# A nanobody against a DUF2384 protein

The target is a DUF2384 domain-containing protein from Marinobacter sp. NP-4(2019), and the binder is a nanobody of 118 residues. All structures and binding effects here are computed rather than measured, and they could be wrong.

Target sequence: MPRTLQPRIHNLPSALRGAEMNTEDFEKLQAQAYAEVLELFSYDANEVDKWLLERVRGLNYMTPKEALQSEEGISKLRTLIGRLQHGIPT

Starting nanobody: QVQLVETGGGLVQAGGSLRLSCATSGFTFSSYLLGWYRQAPGKERELVASISSSGTAKYADSVKGRFTISRDNAKNTISLEMNSLKPDDTAVYYCNILWSPSSFKKNWGQGTQVTVSS

The predicted pose of the binder on its target:
């Protein structure tokens, strides 16, 4: 299976592998995504924590807190962050 | 239950240094994004430094270059080395978990007072 450079992926394949990410690795992935949100908000943790609870159009009206609960949601969130940091219309 | 205890604060002259420490228990220390916050009188608590499980540190612009966060996974502690202190750094300093899968709501300790006099 070719390794696609990630605009997106983890999506290695979710459907292809028998193995799921273990709990510790998933928690590290969540923490990394949260840190990326912090950078988007210029390190304003109070605003980040409020934003995590808001429904966001660019996440199809999912909250970022909800997105953090799955590998797919985290992938969508990180893609949105990348677009916002680079000024790409969403 | 999660416990975080801050120590090392005190009174220091402008330009001086302090080192804060945070003893932690009740969670798997090595997996979590941790950090230091501060709250000056009349202001909201603000994040000043964070450190990832891999040891990657990030800083608020107001302290960048002067403060260094570190972690010691063997002792379950994080530390904040504060150099070139300014009166504007006067605050109660707190440590906490920035992100935890088991709870989003943070529990704050008593903190440790840092006072920088001119």
């Amino acid at each position: 299976m070719p390794r696609t450079l990630q605009p997106r992926i983890h999506n290695l394949p979710s459907a292809l592998r028998g193995a799921e990410m273990n709990t510790e690795d998933f928690e590290k992935l969540q923490a990394q995504a949260y840190a990326e949100v912090l950078e988007l908000f210029s390190y304003d943790a109070n605003e980040v924590d409020k934003w995590l609870l808001e429904r966001v159009r660019g996440l199809n009206y999912m909250t970022p807190k909800e997105a953090l609960q799955s590998e797919e949601g985290i992938s969508k969130l990180r893609t949105l962050i990348g677009r916002l940091q680079h000024g790409i219309p969403t | 239950q999660v416990q975080l205890v801050e120590t090392g604060g005190g009174l220091v002259q402008a330009g001086g240094s302090l080192r804060l420490s945070c003893a932690t228990s009740g969670f798997t220390f090595s997996s979590y994004l941790l950090g230091w916050y501060r709250q000056a009188p009349g202001k909201e608590r603000e994040l000043v430094a964070s450190i990832s499980s891999s040891g990657t540190a990030k800083y608020a612009d107001s302290v960048k270059g002067r403060f260094t966060i570190s972690r010691d996974n063997a002792k379950n502690t994080i530390s904040l080395e504060m150099n070139s202190l300014k009166p504007d750094d006067t605050a109660v300093y707190y440590c906490n978990i920035l992100w935890s899968p088991s709870s989003f709501k943070k529990n704050w300790g008593q903190g440790t007072q840092v006072t920088v006099s001119s």

Residues are numbered sequentially along each chain, not by an antibody scheme.

The starting design lies across a mostly helical surface, using its framework and its binding loops, CDR1, CDR2 and CDR3. Binder Leu33, Leu98 and Trp99 gather around target Tyr34. Binder Leu47, Ser50, Lys58 and Ala60 meet target Tyr43, which sits in a loop. Binder Glu44 and the backbone of Arg45 hydrogen-bond to target Asn46, while binder Lys58 and Lys106 form salt bridges with target Glu39 and Asp49, respectively.

Each round alters the running best, which at first is the starting design. Substitutions are always in the binder.

## The edges of the interface

Round 1 changes lysine 58 to arginine and phenylalanine 104 to tryptophan. Lys58, in CDR2, pairs with target Glu39 and meets target Tyr43 through packing and a backbone hydrogen bond. Phe104, in CDR3, grazes target Lys65. Is my colleague right to expect poorer binding than the running best?

Prediction: No, binding is comparable, and the pair is set aside. Arginine keeps the positive charge and the contacts of lysine, while tryptophan finds no steady partner.

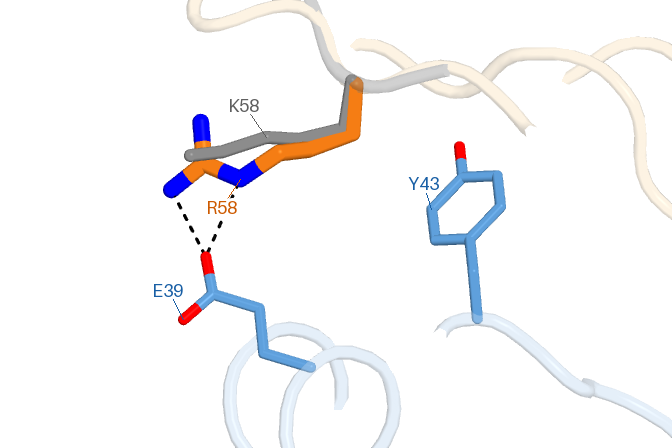
Lysine 58 to arginine beside target Glu39 and Tyr43, with the old side chain gray, the new one orange and target residues blue. These views use one predicted model apiece and draw its polar contacts as dashes; the description keeps to bonds found in a majority of the models.

Round 2 changes serine 31 to lysine in CDR1, where the serine brushes target Glu24 and Glu27. Does this improve complementarity at the interface?

Prediction: No, binding is about the same, and serine stays. Lys31 forms a salt bridge with Glu27, but binder Lys106 loses its bridge to target Asp49. The gain and loss may cancel.

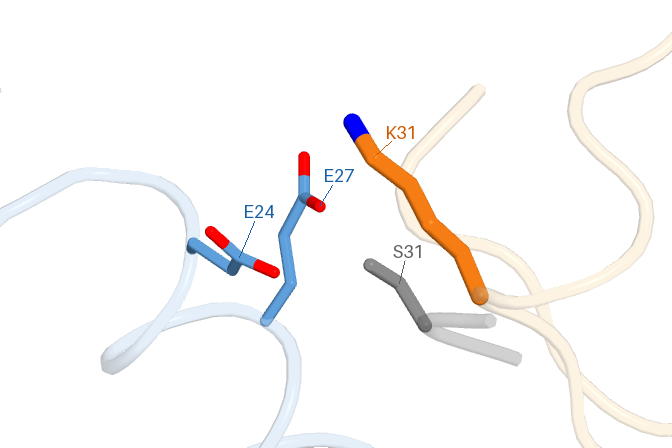
Serine 31 to lysine, with target Glu24 and Glu27.

Round 3 changes phenylalanine 104 to aspartate, replacing the ring that skims target Lys65. Does the variant enhance predicted binding?

Prediction: No, binding is essentially unaltered, and phenylalanine stays. An acid could in principle pair with Lys65, but Asp104 makes no lasting contact. This position seems to contribute little in the starting design.

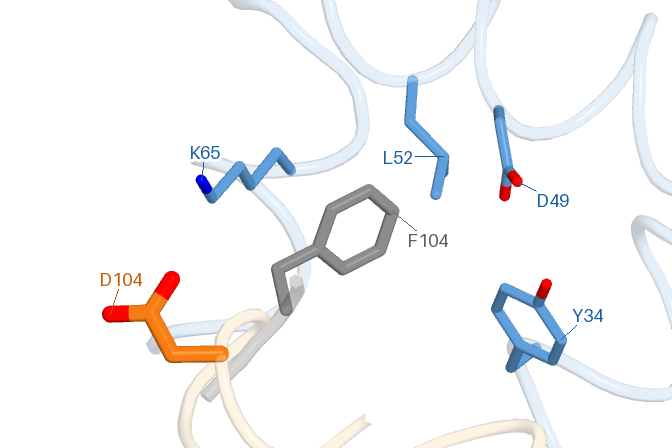
Phenylalanine 104 to aspartate, with target Tyr34, Asp49, Leu52 and Lys65.

Round 4 changes proline 101 to histidine in CDR3, where the proline rests against target Glu27. My colleague expects weaker binding. Do you agree?

Prediction: Yes, your colleague is right, and proline stays. The variant cannot be placed reliably on the target. Proline restricts the backbone, so replacing it may loosen the loop that carries binder Trp99.

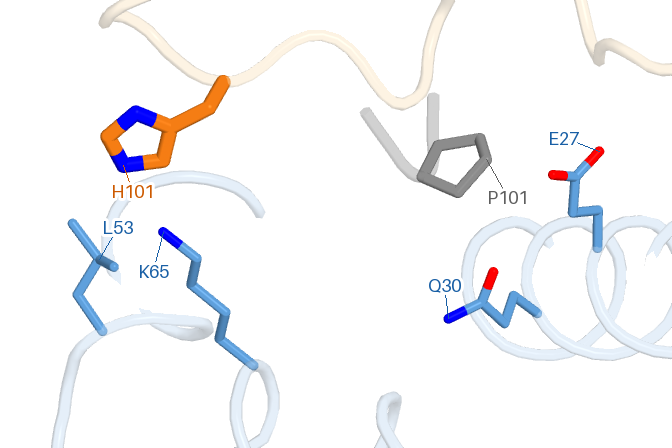
Proline 101 to histidine, laid onto the earlier design's pose, with target Glu27, Gln30, Leu53 and Lys65.

Round 5 changes tyrosine 59 to leucine in CDR2. The tyrosine only just reaches target Tyr43. Does leucine make a better fit?

Prediction: No, binding is much the same, and the substitution is dropped. Leu59 has the same glancing contact, suggesting that the interface makes little use of a ring here.

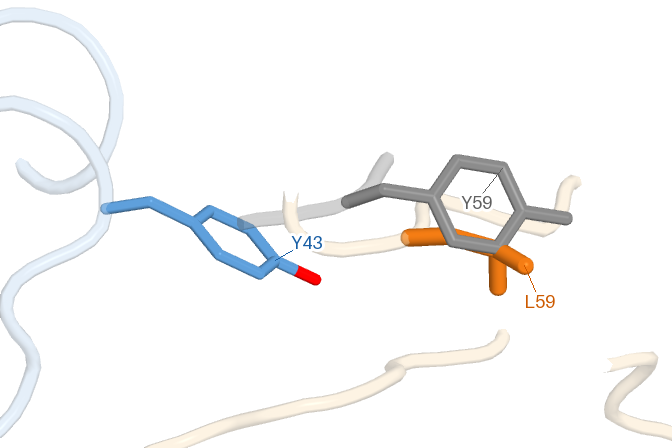
Tyrosine 59 to leucine, with target Tyr43.

Round 6 changes lysine 58 to arginine on its own, at the position that meets target Glu39 and Tyr43. Is binding predicted to increase?

Prediction: No, it stays about level, and lysine remains. Arg58 keeps the salt bridge and the packing, though the backbone hydrogen bond to Tyr43 is absent this time. Either long, positive side chain appears to serve.

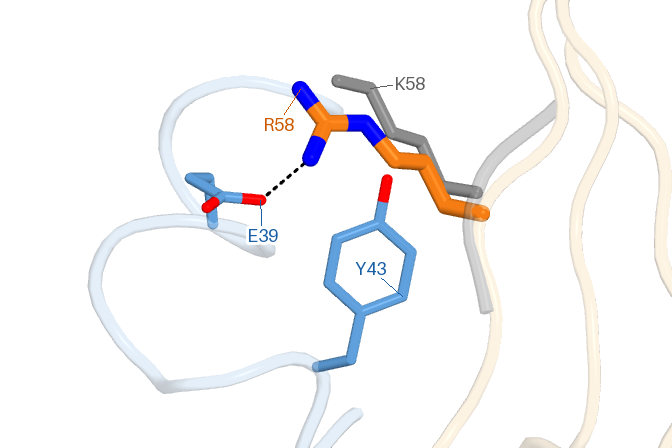
Lysine 58 to arginine as a single substitution, with target Glu39 and Tyr43.

## Around target Tyr34 and Tyr43

Round 7 changes leucine 33 to alanine in CDR1. The leucine lies against target Tyr34 and Ala35. Is it true, as my colleague expects, that this variant binds more poorly?

Prediction: Yes, binding is weaker, and leucine stays. No dependable arrangement of the complex emerges. Alanine is probably too short to cover this nonpolar patch of helix.

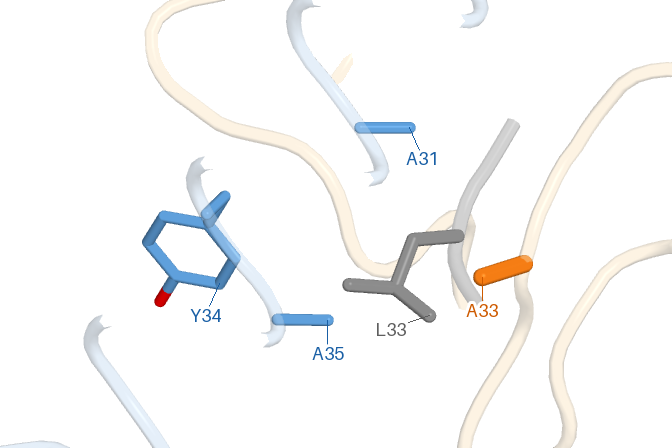
Leucine 33 to alanine, with target Ala31, Tyr34 and Ala35.

Round 8 changes proline 101 to isoleucine, at the nearby CDR3 position that leans on target Glu27. Does this improve complementarity?

Prediction: No, binding worsens, and proline is retained. The variant's placement is uncertain. Since a nonpolar replacement fares poorly just as histidine does, proline's effect on loop shape is a plausible explanation.

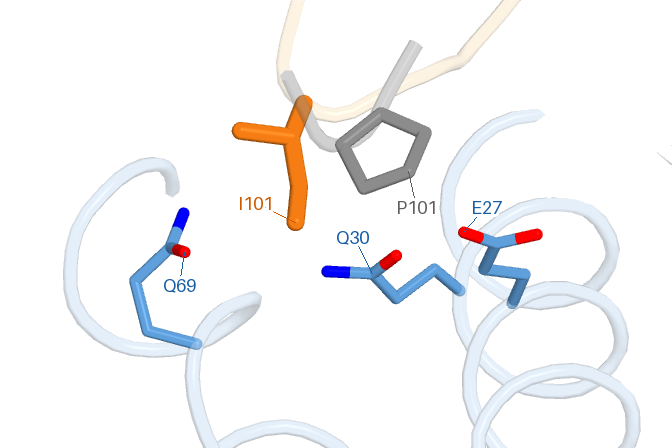
Proline 101 to isoleucine, with target Glu27, Gln30 and Gln69.

Round 9 changes serine 50 to glutamate and serine 53 to alanine, both in CDR2. Ser50 hydrogen-bonds to target Tyr43, and Ser53 lightly touches target Lys28. Does the pair enhance predicted binding?

Prediction: No, it reduces binding, and both serines stay. The model finds no convincing way to seat the variant. A longer, charged residue may fit badly beside Tyr43, but the effects of these substitutions cannot be separated.

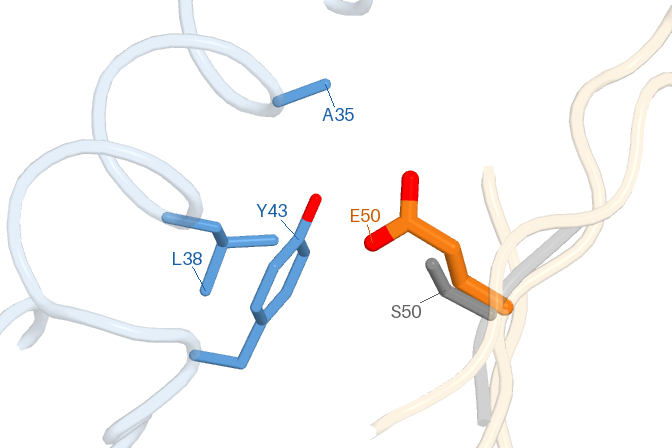
Serine 50 to glutamate, with target Ala35, Leu38 and Tyr43.

Round 10 changes serine 50 to threonine, adding a methyl group to the residue that hydrogen-bonds to target Tyr43. My colleague anticipates poorer binding. What is your opinion?

Prediction: Binding is comparable, and serine stays. Thr50 trades the hydrogen bonding for packing against Tyr43, while binder Ala60 loses touch with that ring. Small size may matter more here than a particular bond.

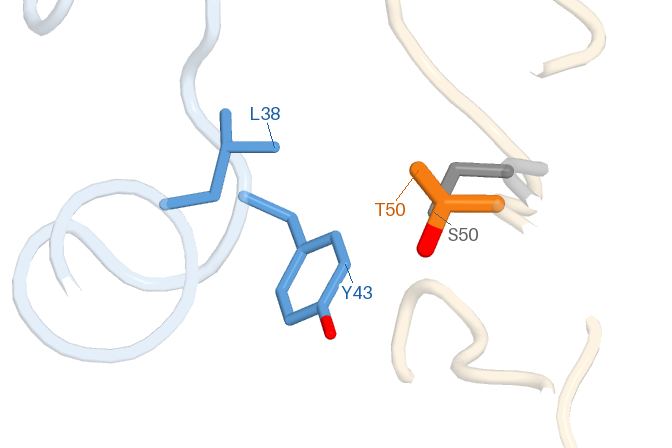
Serine 50 to threonine, with target Leu38 and Tyr43.

Round 11 changes leucine 98 to glutamate in CDR3, where the leucine presses against target Tyr34. Does this make the surfaces more complementary?

Prediction: No, binding worsens, and the substitution is discarded. The variant has no well-defined position on the target. Burying a charge against an aromatic ring is likely to be costly.

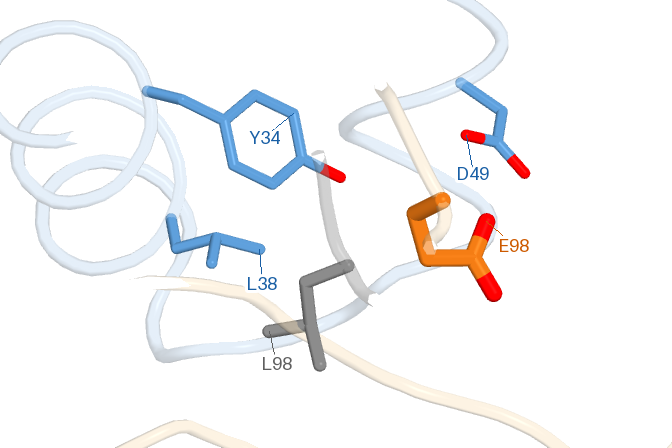
Leucine 98 to glutamate, with target Tyr34, Leu38 and Asp49.

Round 12 changes leucine 98 to tyrosine, offering target Tyr34 an aromatic neighbor in place of an aliphatic one. Does this enhance predicted binding?

Prediction: No, it reduces binding, and leucine stays. Again the complex is poorly determined. The larger, rigid ring may not fit the space that leucine fills.

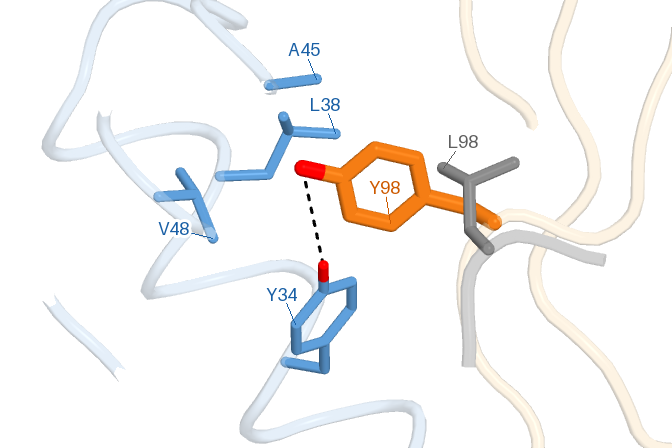
Leucine 98 to tyrosine, with target Tyr34, Leu38, Ala45 and Val48.

## The CDR3 and CDR1 loops

Round 13 changes lysine 105 to glutamate, reversing the charge of a CDR3 residue that has no steady contact with the target. Is my colleague right to expect poorer binding?

Prediction: No, it binds more strongly, and this variant becomes the running best. Glu105 has no steady target contact either, so the contacts do not explain the gain.

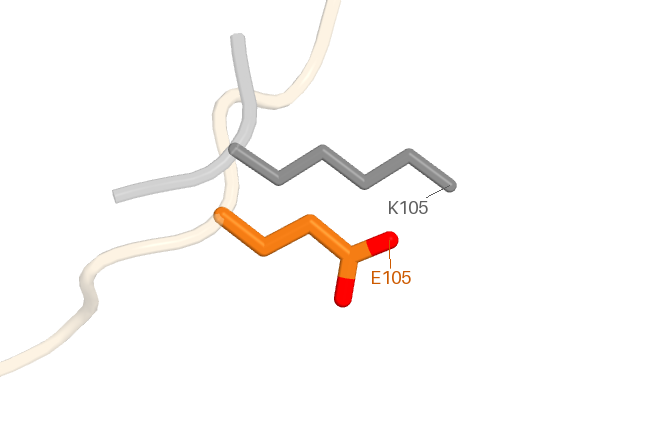
Lysine 105 to glutamate, with no target residue close enough to be drawn.

Round 14 changes leucine 98 to tyrosine again, now with Glu105 in place. The leucine still lies against target Tyr34. Does tyrosine improve the fit in this setting?

Prediction: No, binding is far worse, and leucine is kept. The variant again lacks a trustworthy placement. A poor result in both backgrounds supports the idea that the ring does not fit.

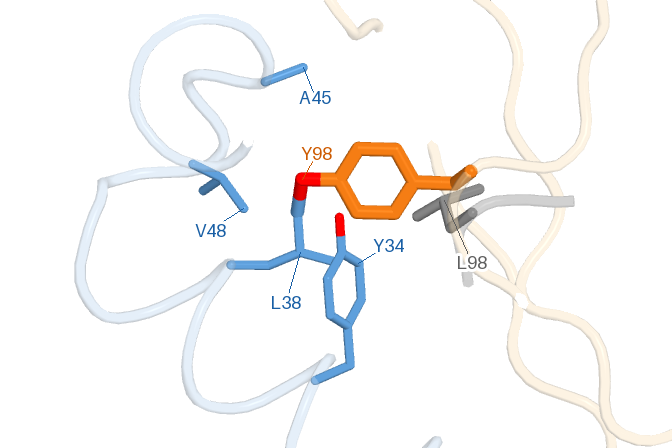
Leucine 98 to tyrosine in the Glu105 design, with target Tyr34, Leu38, Ala45 and Val48.

Round 15 changes tyrosine 32 to lysine in CDR1, where the tyrosine makes only faint contact with target Glu27. Does the variant enhance predicted binding?

Prediction: Yes, it greatly enhances binding, and the running best now carries Lys32 and Glu105. Lys32 forms a salt bridge with Glu27. Binder Ser30 gains a hydrogen bond to target Glu24, and binder Ser31 hydrogen-bonds to Glu27 and settles against target Lys28, while binder Pro101 leaves Glu27.

The charge pair probably helps seat CDR1 along this acidic stretch of helix. Lysine at position 31 reaches the same glutamate in round 2 without a predicted gain, so where the charge sits seems to matter.

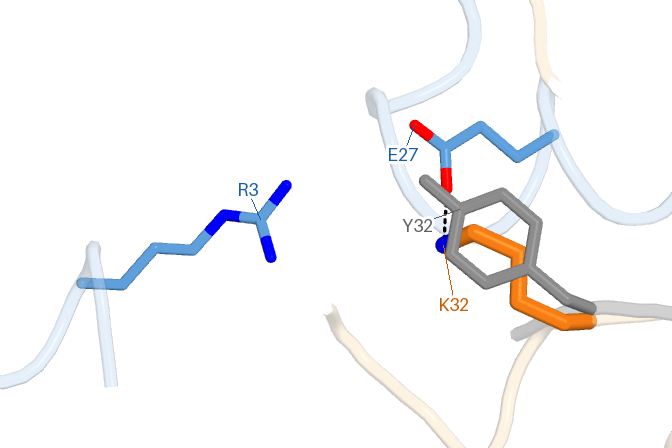
Tyrosine 32 to lysine, with target Arg3 and Glu27.

## The Tyr43 loop and the helical face

Round 16 changes lysine 58 to phenylalanine. In the running best, this lysine meets target Tyr43 through packing and a backbone hydrogen bond. My colleague expects the variant to bind more poorly. Is that so?

Prediction: Yes, your colleague is right, and lysine stays. Phe58 still lies against Tyr43, but the backbone bond is gone. Binder Leu47 also loses its contact with Tyr43, and binder Ser50 its hydrogen bonding. A rigid ring seems to disturb this cluster, whereas flexible lysine and arginine fit into it.

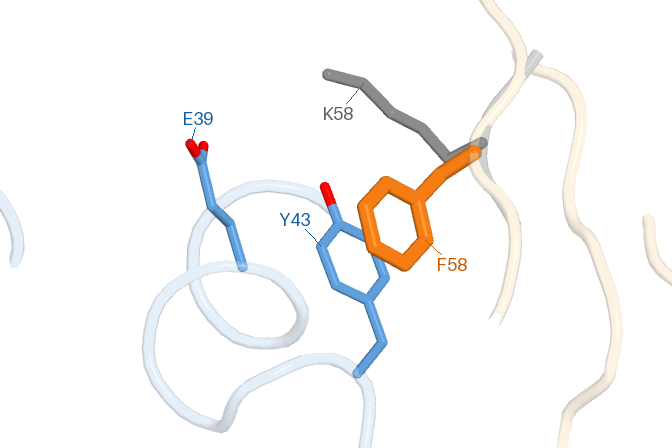
Lysine 58 to phenylalanine, with target Glu39 and Tyr43.

Round 17 changes tyrosine 59 to asparagine and phenylalanine 104 to tyrosine. Tyr59 grazes target Tyr43, and Phe104 now rests on target Lys65. Does the pair improve complementarity?

Prediction: No, binding is about the same, and neither is kept. Both new residues make the contacts of the old ones, and binder Pro101 returns to target Glu27. Positions 59 and 104 again look tolerant.

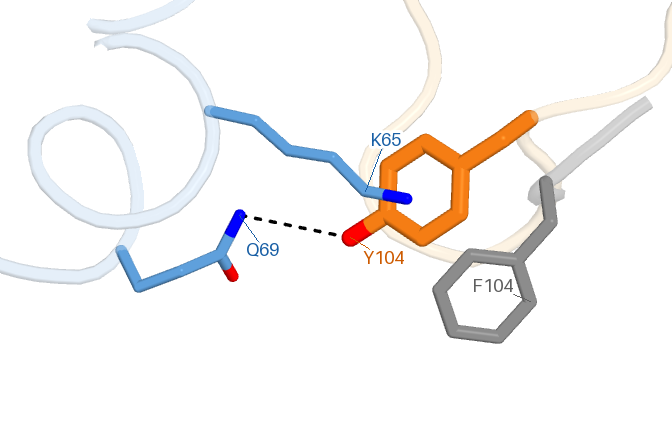
Phenylalanine 104 to tyrosine, with target Lys65 and Gln69.

Round 18 changes serine 31 to threonine and serine 52 to leucine. Ser31 touches target Glu24 and Lys28 and hydrogen-bonds to Glu27, while Ser52, in CDR2, has no steady partner. Does this variant enhance predicted binding?

Prediction: Yes, it enhances binding, and both substitutions join the running best. Thr31 keeps the serine's contacts and adds packing against Glu27. Binder Leu52 reaches target Ala31, Gln32 and Ala35, and binder Leu33 now touches Ala31 too. Binder Ser30 loses its bond to Glu24, and binder Pro101 a contact with target Gln30.

Alanines leave room on a helix surface, and covering them with leucine plausibly helps. Neither substitution is tested alone, however, so the credit belongs to the pair.

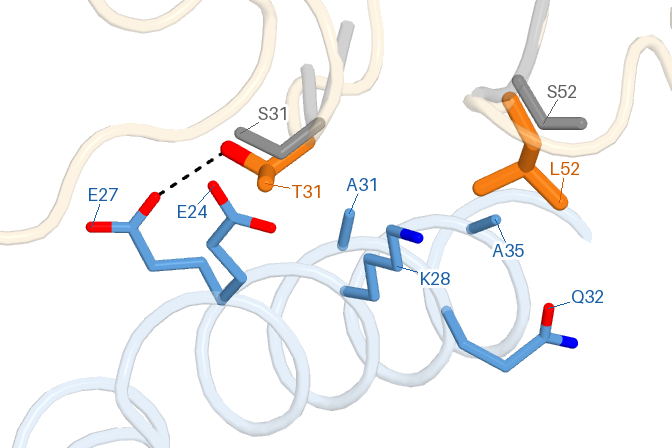
Serine 31 to threonine and serine 52 to leucine, with target Glu24, Glu27, Lys28, Ala31, Gln32 and Ala35.

Round 19 changes leucine 98 to proline, at the CDR3 position against target Tyr34. Would you share my colleague's expectation of poorer binding?

Prediction: Yes, binding is weaker, and leucine remains. Pro98 still touches Tyr34, so the contacts alone do not account for the decline. Proline may fill the space less completely or strain the backbone.

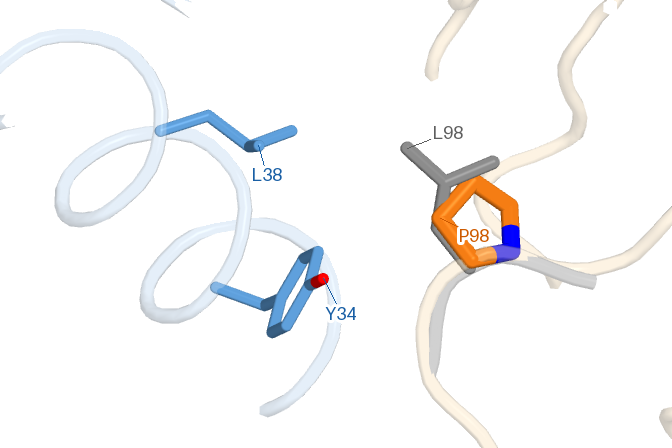
Leucine 98 to proline, with target Tyr34 and Leu38.

## What the target wants

The best design overall comes from round 18 and is predicted to bind far better than the start, with a confidently modelled interface. It carries serine 31 to threonine, tyrosine 32 to lysine, serine 52 to leucine and lysine 105 to glutamate.

Final nanobody: QVQLVETGGGLVQAGGSLRLSCATSGFTFSTKLLGWYRQAPGKERELVASILSSGTAKYADSVKGRFTISRDNAKNTISLEMNSLKPDDTAVYYCNILWSPSSFEKNWGQGTQVTVSS

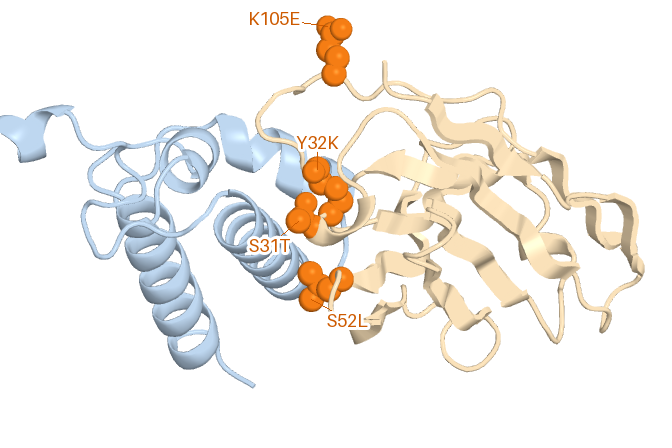
The whole final complex, with the target pale blue, the binder pale orange and the side chains that differ from the start as orange spheres.

The predictions favor a close nonpolar fit around target Tyr34, with leucine at binder positions 33 and 98. Along the same helix, they favor binder Lys32 facing target Glu27, and the pairing of binder Thr31 with binder Leu52, which covers target Ala31 and Ala35. Beside target Tyr43, they favor a small serine or threonine at binder position 50 and a flexible lysine or arginine at 58, within reach of target Glu39.

Binder Glu44, Arg45, Leu47, Trp99 and Lys106 also carry the modelled interface, though no round tests them. Binder Pro101 appears worth keeping, perhaps for loop shape, and Glu105 is favored for reasons the contacts do not reveal. Binder positions 59 and 104 accept varied side chains with little predicted effect.

The predictions disfavor shrinking binder Leu33 to alanine, replacing Leu98 with glutamate, tyrosine or proline, replacing Pro101 with histidine or isoleucine, and putting phenylalanine at 58. Glutamate at binder position 50 is also suspect, though it is tried only alongside another substitution.